A patch of helices that mixes oily and charged side chains poses an awkward chemical problem. A binder has to cover aromatic rings and aliphatic carbon while offering partners to the polar groups it cuts off from water. The site here, on a TIGR02301 family protein from Paradevosia shaoguanensis, is such a patch, and the binder is a nanobody.

The target sequence, which may be one domain of the protein: MSYPARAVDPLYQPQMERLAEIMGSLYFLEPLCKAGGVDWRAQMEGLISADEPDEDRRQRLAGAFNSGYTSFSRLYQTCTPSASEALTRLLVEAEKTARDVHSRYAE

The starting nanobody: QVQLVESGGGLVQAGGSLRLSCGASGTISNINEMGWYRQASGKQRELVASINNNGTTNYADSVKGRFTISRDNAKNTVYLQMNSLKPEDTAVYYCKAFLLTRGSWSDYWGQGTQVTVSS

Co-folded model of the target and the binder:
């Protein structure tokens, strides 16, 4: 593209948005279930810093994180078995999605 | 904008107690989480305790059982009760507010209050 308009997303943008959403959900769930020591907010900030997105992409990534956080905060007030199960599934999905982002970044 | 004002720091003997307060003012309706961080001389700033709007708390392992965070939502104030203080708790303690907004998030920090625990 000779004129890289702000509308052209990297191939990995959808996966990165999903990863951001998962990180937001984990940021809520891990303290709720007293699991993990990962600072998912710091991980998200590191991801943004490394990717250096334009403002539109950054806003979508931050929005995805916030959506993941707020939707789980509305569903769970305590660490129910369902919340714990979601935590486990999201950790697995985060790993897979991070690998997918890395693979597409190299393209 | 959110402004955070800490109070309650000072000098205390090992085994003693202190209570830190942090009051938030400004556009405070969107604060999702408040907490305390500390920075000892020559070290990086670290989380001490946090509390979100659901009342969920998070504590650093080094302070569990000794420190208690609480929040008075009516006054938009967060407190840190610090019991059984040790010399290694000596640090500048910072209040933080975390806000989630559509398409963004913001951290606001207080200026910090010194806590010194003498042996």
């Amino acid at each position: 593209m000779s004129y890289p308009a702000r509308a052209v997303d990297p191939l990995y943008q959808p996966q990165m948005e999903r990863l951001a959403e998962i990180m937001g959900s984990l940021y809520f769930l891990e303290p709720l279930c007293k699991a993990g020591g990962v600072d998912w907010r710091a991980q998200m900030e590191g991801l943004i810093s490394a990717d250096e997105p334009d403002e539109d992409r950054r806003q979508r990534l931050a929005g995805a994180f916030n959506s993941g956080y707020t939707s789980f905060s509305r569903l769970y007030q305590t660490c129910t078995p369902s919340a714990s199960e979601a935590l486990t599934r999201l950790l697995v999905e985060a790993e897979k999605t991070a690998r997918d982002v890395h693979s597409r970044y190299a393209e | 904008q959110v402004q955070l004002v800490e109070s309650g720091g000072g000098l205390v003997q090992a085994g003693g107690s202190l209570r830190l307060s942090c009051g938030a003012s400004g556009t405070i309706s969107n604060i999702n989480e408040m907490g305390w961080y500390r920075q000892a001389s020559g070290k990086q700033r670290e989380l001490v305790a946090s509390i979100n709007n659901n009342g969920t708390t998070n504590y650093a392992d080094s302070v569990k059982g000794r420190f208690t965070i609480s929040r008075d939502n009516a006054k938009n104030t967060v407190y840190l009760q610090m019991n059984s203080l040790k010399p290694e708790d000596t640090a500048v303690y910072y209040c933080k507010a975390f806000l989630l907004t559509r398409g963004s998030w913001s951290d606001y920090w207080g200026q910090g209050t010194q806590v010194t625990v003498s042996s």

All structures and outcomes here are computed predictions, and none is an experimental measurement. Residues are numbered sequentially along each chain, not by an antibody scheme.

In the starting model, the binder's CDR3 loop lays F98, L100 and W105 against the target helices, hydrogen bonds through its backbone to target N66, and pairs D107 with target R41. CDR1 reaches target Y27, while CDR2 sits by target F28 and P31. Each trial alters the working design, meaning the best one so far, and is judged against it. Changes are always in the binder.

Trial 1, N54->S + L100->M, is predicted to improve binding. In CDR2, serine stays against target F28 but gives up asparagine's hydrogen bonds to the backbone of target S73 and Y76. In CDR3, methionine keeps leucine's contacts with target N66 and Y69 and also reaches Y27 and F65, while binder W105 loses touch with target R41. A long, flexible side chain may fit better among these rings, though this trial cannot divide the credit. Both changes enter the working design.

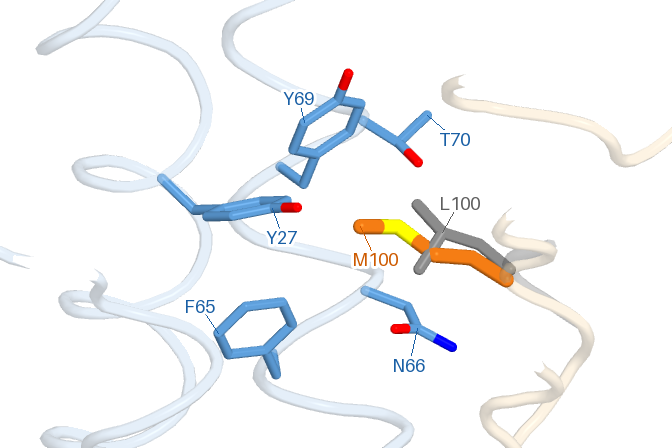
L100->M, with the old side chain in gray, the new one in orange, and target Y27, F65, N66, Y69 and T70 in blue. Dashes in these pictures mark polar contacts in a single prediction; the text goes by what most predictions agree on, which may be fewer bonds.

Trial 2 makes W105->I and comes out far behind in the prediction. This CDR3 tryptophan lies against target M44, E45, I48, A62 and F65 and hydrogen bonds to N66. With isoleucine, the nanobody cannot be placed reliably. A small aliphatic group probably covers too little of that surface, and it has no hydrogen bond donor.

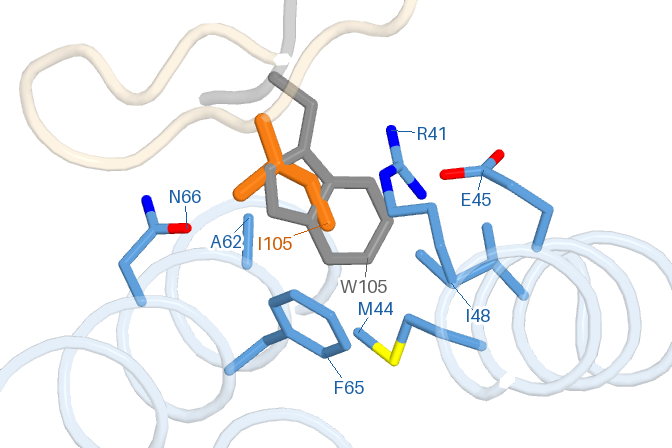
W105->I among target R41, M44, E45, I48, A62, F65 and N66.

In trial 3, M100->V is predicted to impair binding severely. Methionine spans target Y27, F65, N66 and Y69, whereas the valine variant has no dependable binding geometry. Valine is also hydrophobic, so the likely problem is its short reach.

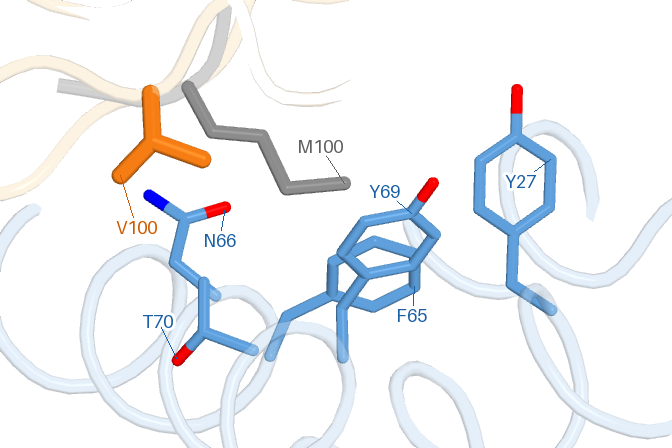
M100->V beside target Y27, F65, N66, Y69 and T70.

Trial 4 tries W105->F, and the prediction puts it far behind. Phenylalanine rests on target R41, M44, A62, F65 and N66, but loses tryptophan's contacts with E45 and I48 and its hydrogen bond to N66. The nanobody shifts, taking binder M100 off target Y27 and F65. Binder K96 also moves away from the like charge of target R41, evidently too small a compensation. Together with the isoleucine result, this suggests that the site favors the indole's breadth and perhaps its NH.

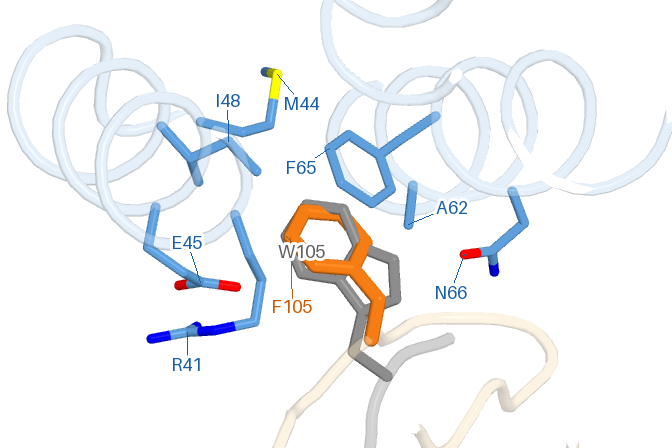
W105->F with target R41, M44, E45, I48, A62, F65 and N66.

With N32->W, trial 5 is predicted to impair binding greatly. The CDR1 asparagine only grazes target Y69, and with tryptophan there is no trustworthy model of the complex. The large ring system may simply not fit.

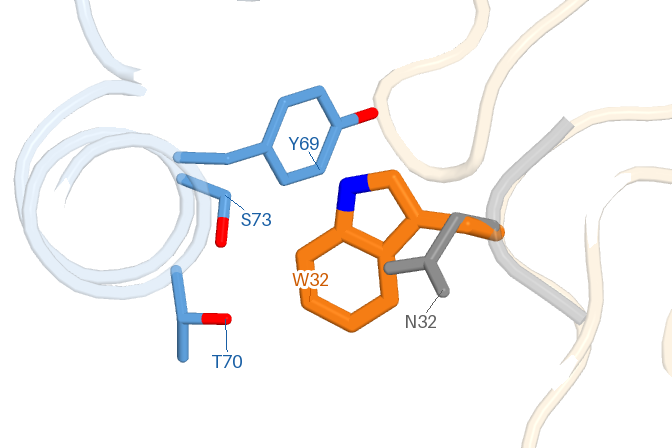
N32->W laid onto the earlier design's pose, near target Y69, T70 and S73.

Trial 6, T56->S, comes out ahead in the prediction. This CDR2 residue sits against target P31 with or without threonine's methyl group. Elsewhere, binder D107 is no longer close to the negative charge of target E45. That could ease repulsion, but the local contacts do not explain the gain. S56 joins the working design.

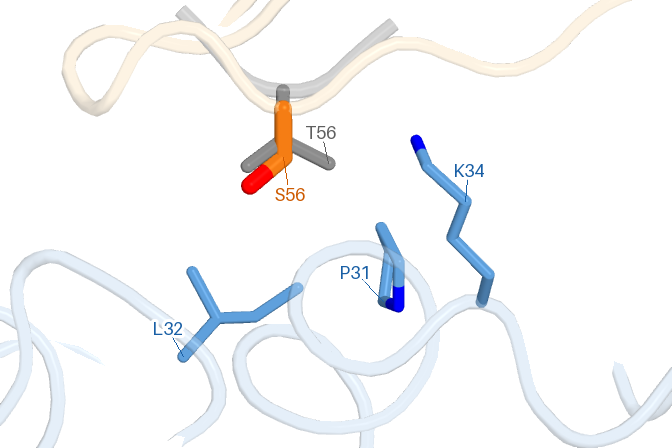
T56->S next to target P31, L32 and K34.

Trial 7 introduces E33->S, which is predicted to impair binding sharply. The CDR1 glutamate hydrogen bonds to target Y27, and the serine variant finds no convincing placement. Serine can form hydrogen bonds too, but is probably too short to make this one.

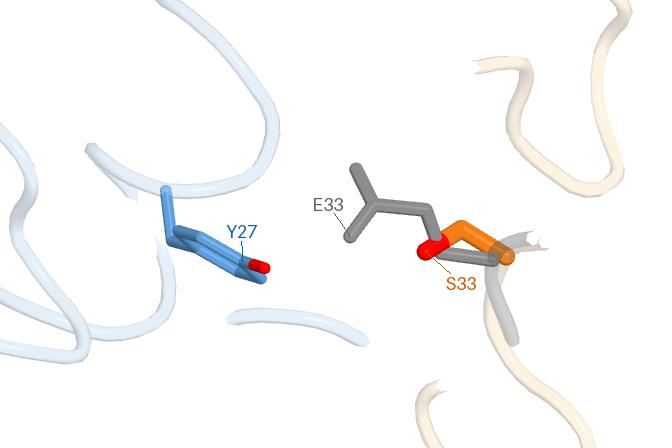
E33->S overlaid on the earlier design's pose, with target Y27.

In trial 8, N52->Q comes out about level in the prediction. The CDR2 asparagine only brushes target F28 and Y69, while the longer glutamine hydrogen bonds to Y69 and the backbone of Y27. Binder N32 also gains a hydrogen bond to target Y27 and closer contact with Y69. However, binder S54 leaves target F28, and binder D107 again approaches target E45. The gains and losses may cancel, a reminder that extra hydrogen bonds need not make a better design. The working design keeps N52.

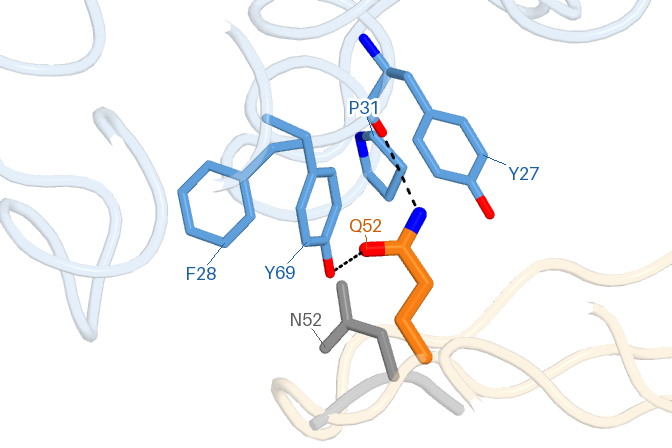
N52->Q among target Y27, F28, P31 and Y69.

M100->L, in trial 9, falls far behind in the prediction. Methionine's contacts with target Y27, F65, N66 and Y69 give way to a complex too uncertain to interpret. Leucine did sit against the target in the starting design, so the contacts do not explain the size of the drop. At least alongside binder S54 and S56, methionine is strongly preferred, perhaps for its unbranched reach.

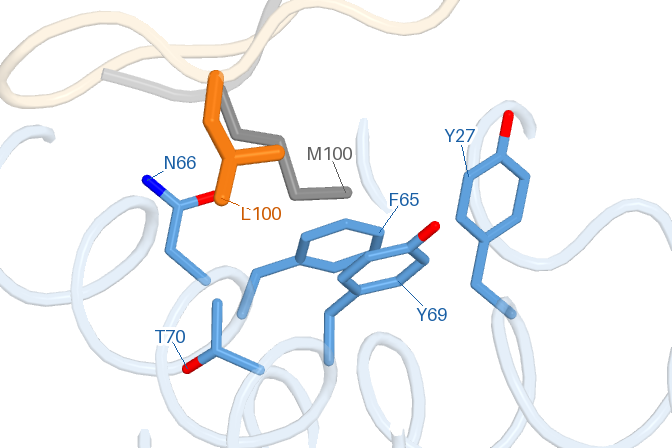
M100->L with target Y27, F65, N66, Y69 and T70.

Trial 10 combines E33->V + D107->H and is predicted to impair binding heavily. It removes the carboxylates that hydrogen bond to target Y27 and form a salt bridge with target R41, and no reliable arrangement emerges. Either loss could be responsible.

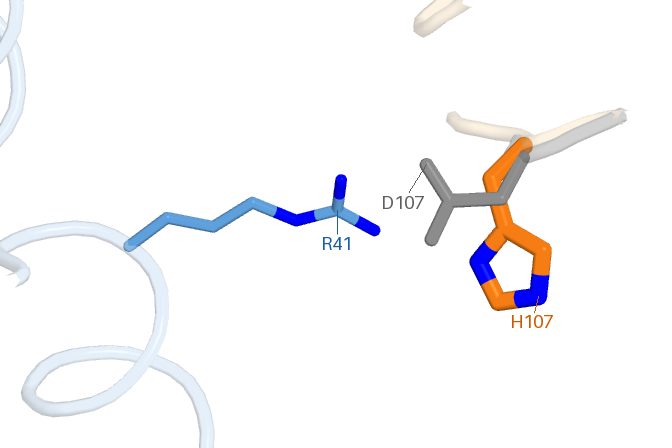
D107->H placed on the earlier design's pose, beside target R41.

Trial 11 makes N32->L, which comes out a long way behind in the prediction. Where asparagine lightly touched target Y69, leucine leaves the nanobody's position unresolved. Adding hydrophobic carbon near a tyrosine is apparently not enough.

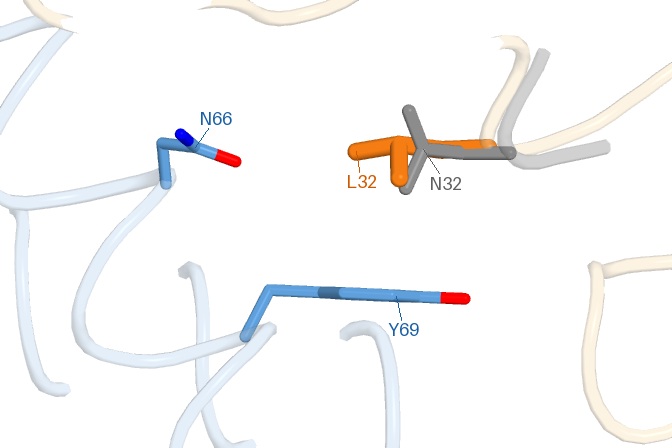
N32->L near target N66 and Y69.

For trial 12, F98->L + G103->F, the prediction is greatly impaired binding. In CDR3, F98 lies against target Y27 and R41, and G103 skims target Q59, A62, G63 and N66. The variant yields no credible complex. Leucine may miss the flat contact that a ring offers tyrosine and arginine, or phenylalanine may crowd the helix where glycine fitted, but the effects cannot be separated.

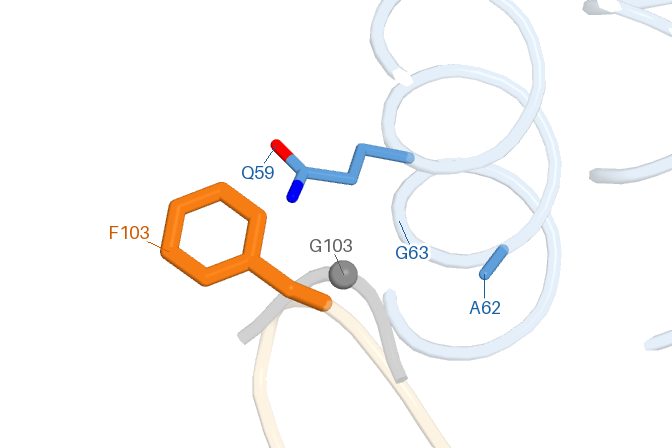
G103->F facing target Q59, A62 and G63.

Trial 13, D107->S, lands far behind in the prediction. Aspartate pairs with target R41, and with neutral serine the nanobody has no well-defined position. Because this change comes alone, it points more directly to the value of the salt bridge.

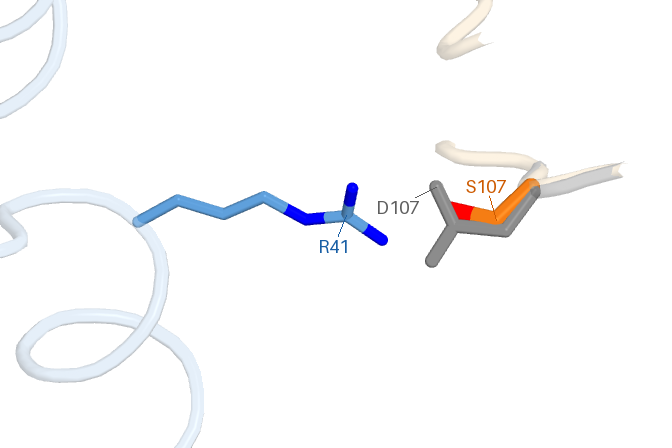
D107->S laid onto the earlier design's pose, with target R41.

In trial 14, N52->F + D107->E is predicted to impair binding severely. The original residues lightly touch target F28 and Y69 and pair with target R41, respectively, while the variant cannot be modelled with confidence. Glutamate preserves the charge but may misplace it, or the new ring may be too bulky. Neither change can be blamed individually.

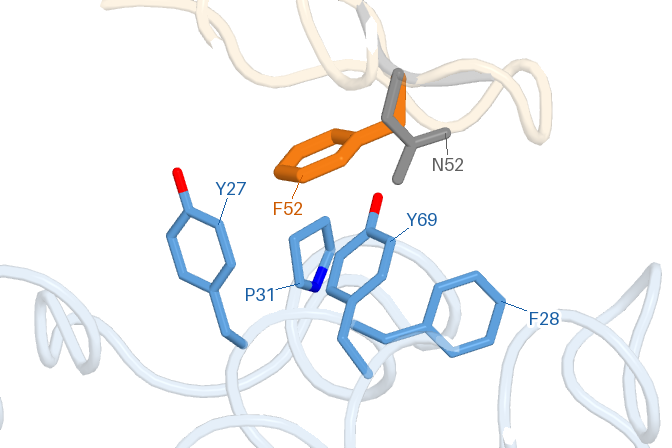
N52->F overlaid on the earlier design's pose, among target Y27, F28, P31 and Y69.

Trial 15 makes N32->I, which is predicted to improve binding greatly. Isoleucine turns asparagine's glancing touch on target Y69 into real packing, although binder M100 loses contact with target Y27. Since leucine and tryptophan both fared badly here, shape seems to matter as well as hydrophobicity. Isoleucine branches next to the backbone, which may hold its carbon at a suitable angle to the ring. The working design takes on I32.

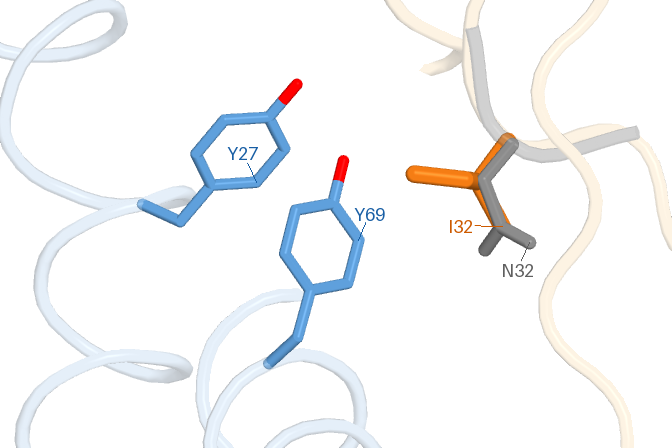
N32->I beside target Y27 and Y69.

Trial 16 tries D107->Y and comes out far behind in the prediction. Tyrosine cannot reproduce aspartate's salt bridge to target R41, and the model settles on no reliable complex. An aromatic ring can stack against arginine, but here it appears to be no substitute for a compact negative charge. D107 stays.

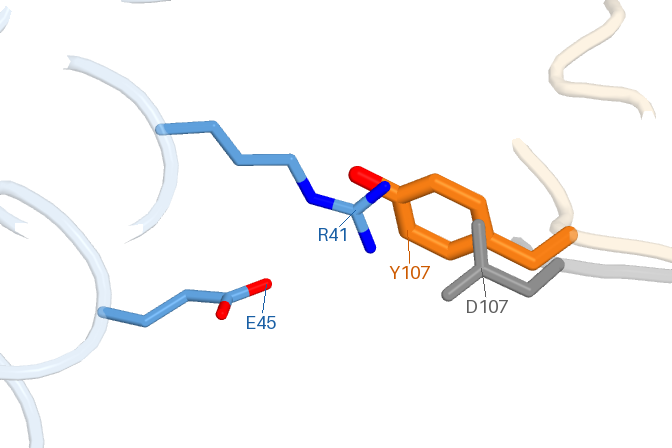
D107->Y placed on the earlier design's pose, near target R41 and E45.

The best design overall carries N32->I + N54->S + T56->S + L100->M. It comes out far ahead of the start in the prediction, and its interface is modelled with confidence.

Its sequence: QVQLVESGGGLVQAGGSLRLSCGASGTISNIIEMGWYRQASGKQRELVASINNSGSTNYADSVKGRFTISRDNAKNTVYLQMNSLKPEDTAVYYCKAFLMTRGSWSDYWGQGTQVTVSS

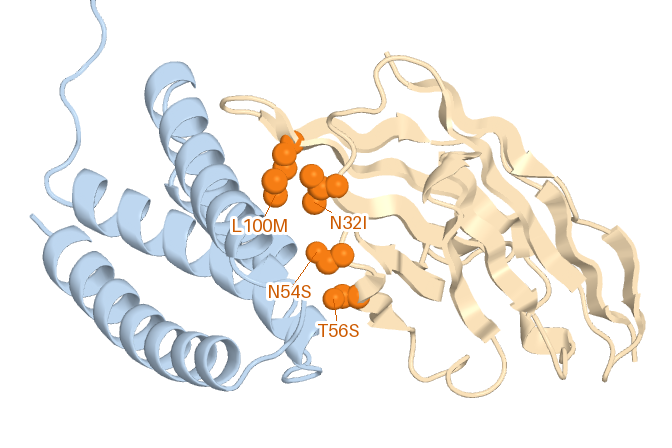
The whole final complex, with the target in pale blue, the binder in pale orange, and side chains that differ from the start as orange spheres.

Against this target, the predictions favor a binder anchored by CDR3. They call for tryptophan at 105, covering the target surface around M44, I48, A62 and F65 and hydrogen bonding to N66. They also favor flexible methionine at 100, against target F65 and Y69, and aspartate at 107, opposite target R41. Binder F98, G103 and the backbone hydrogen bonds from T101 and S104 to target N66 are retained, though none is tested alone.

In CDR1, the favored residues are glutamate at 33, long enough to reach target Y27, and isoleucine at 32, fitted against target Y69. In CDR2, small serines at 54 and 56 sit by target F28 and P31, with only S56 showing a benefit in isolation. The changes to avoid are smaller side chains at 105, valine or leucine at 100, removal of the carboxylate at 33 or 107, and leucine or tryptophan at 32. Even substitutions that look conservative can carry a large predicted cost here, so length and branching deserve as much attention as chemical class.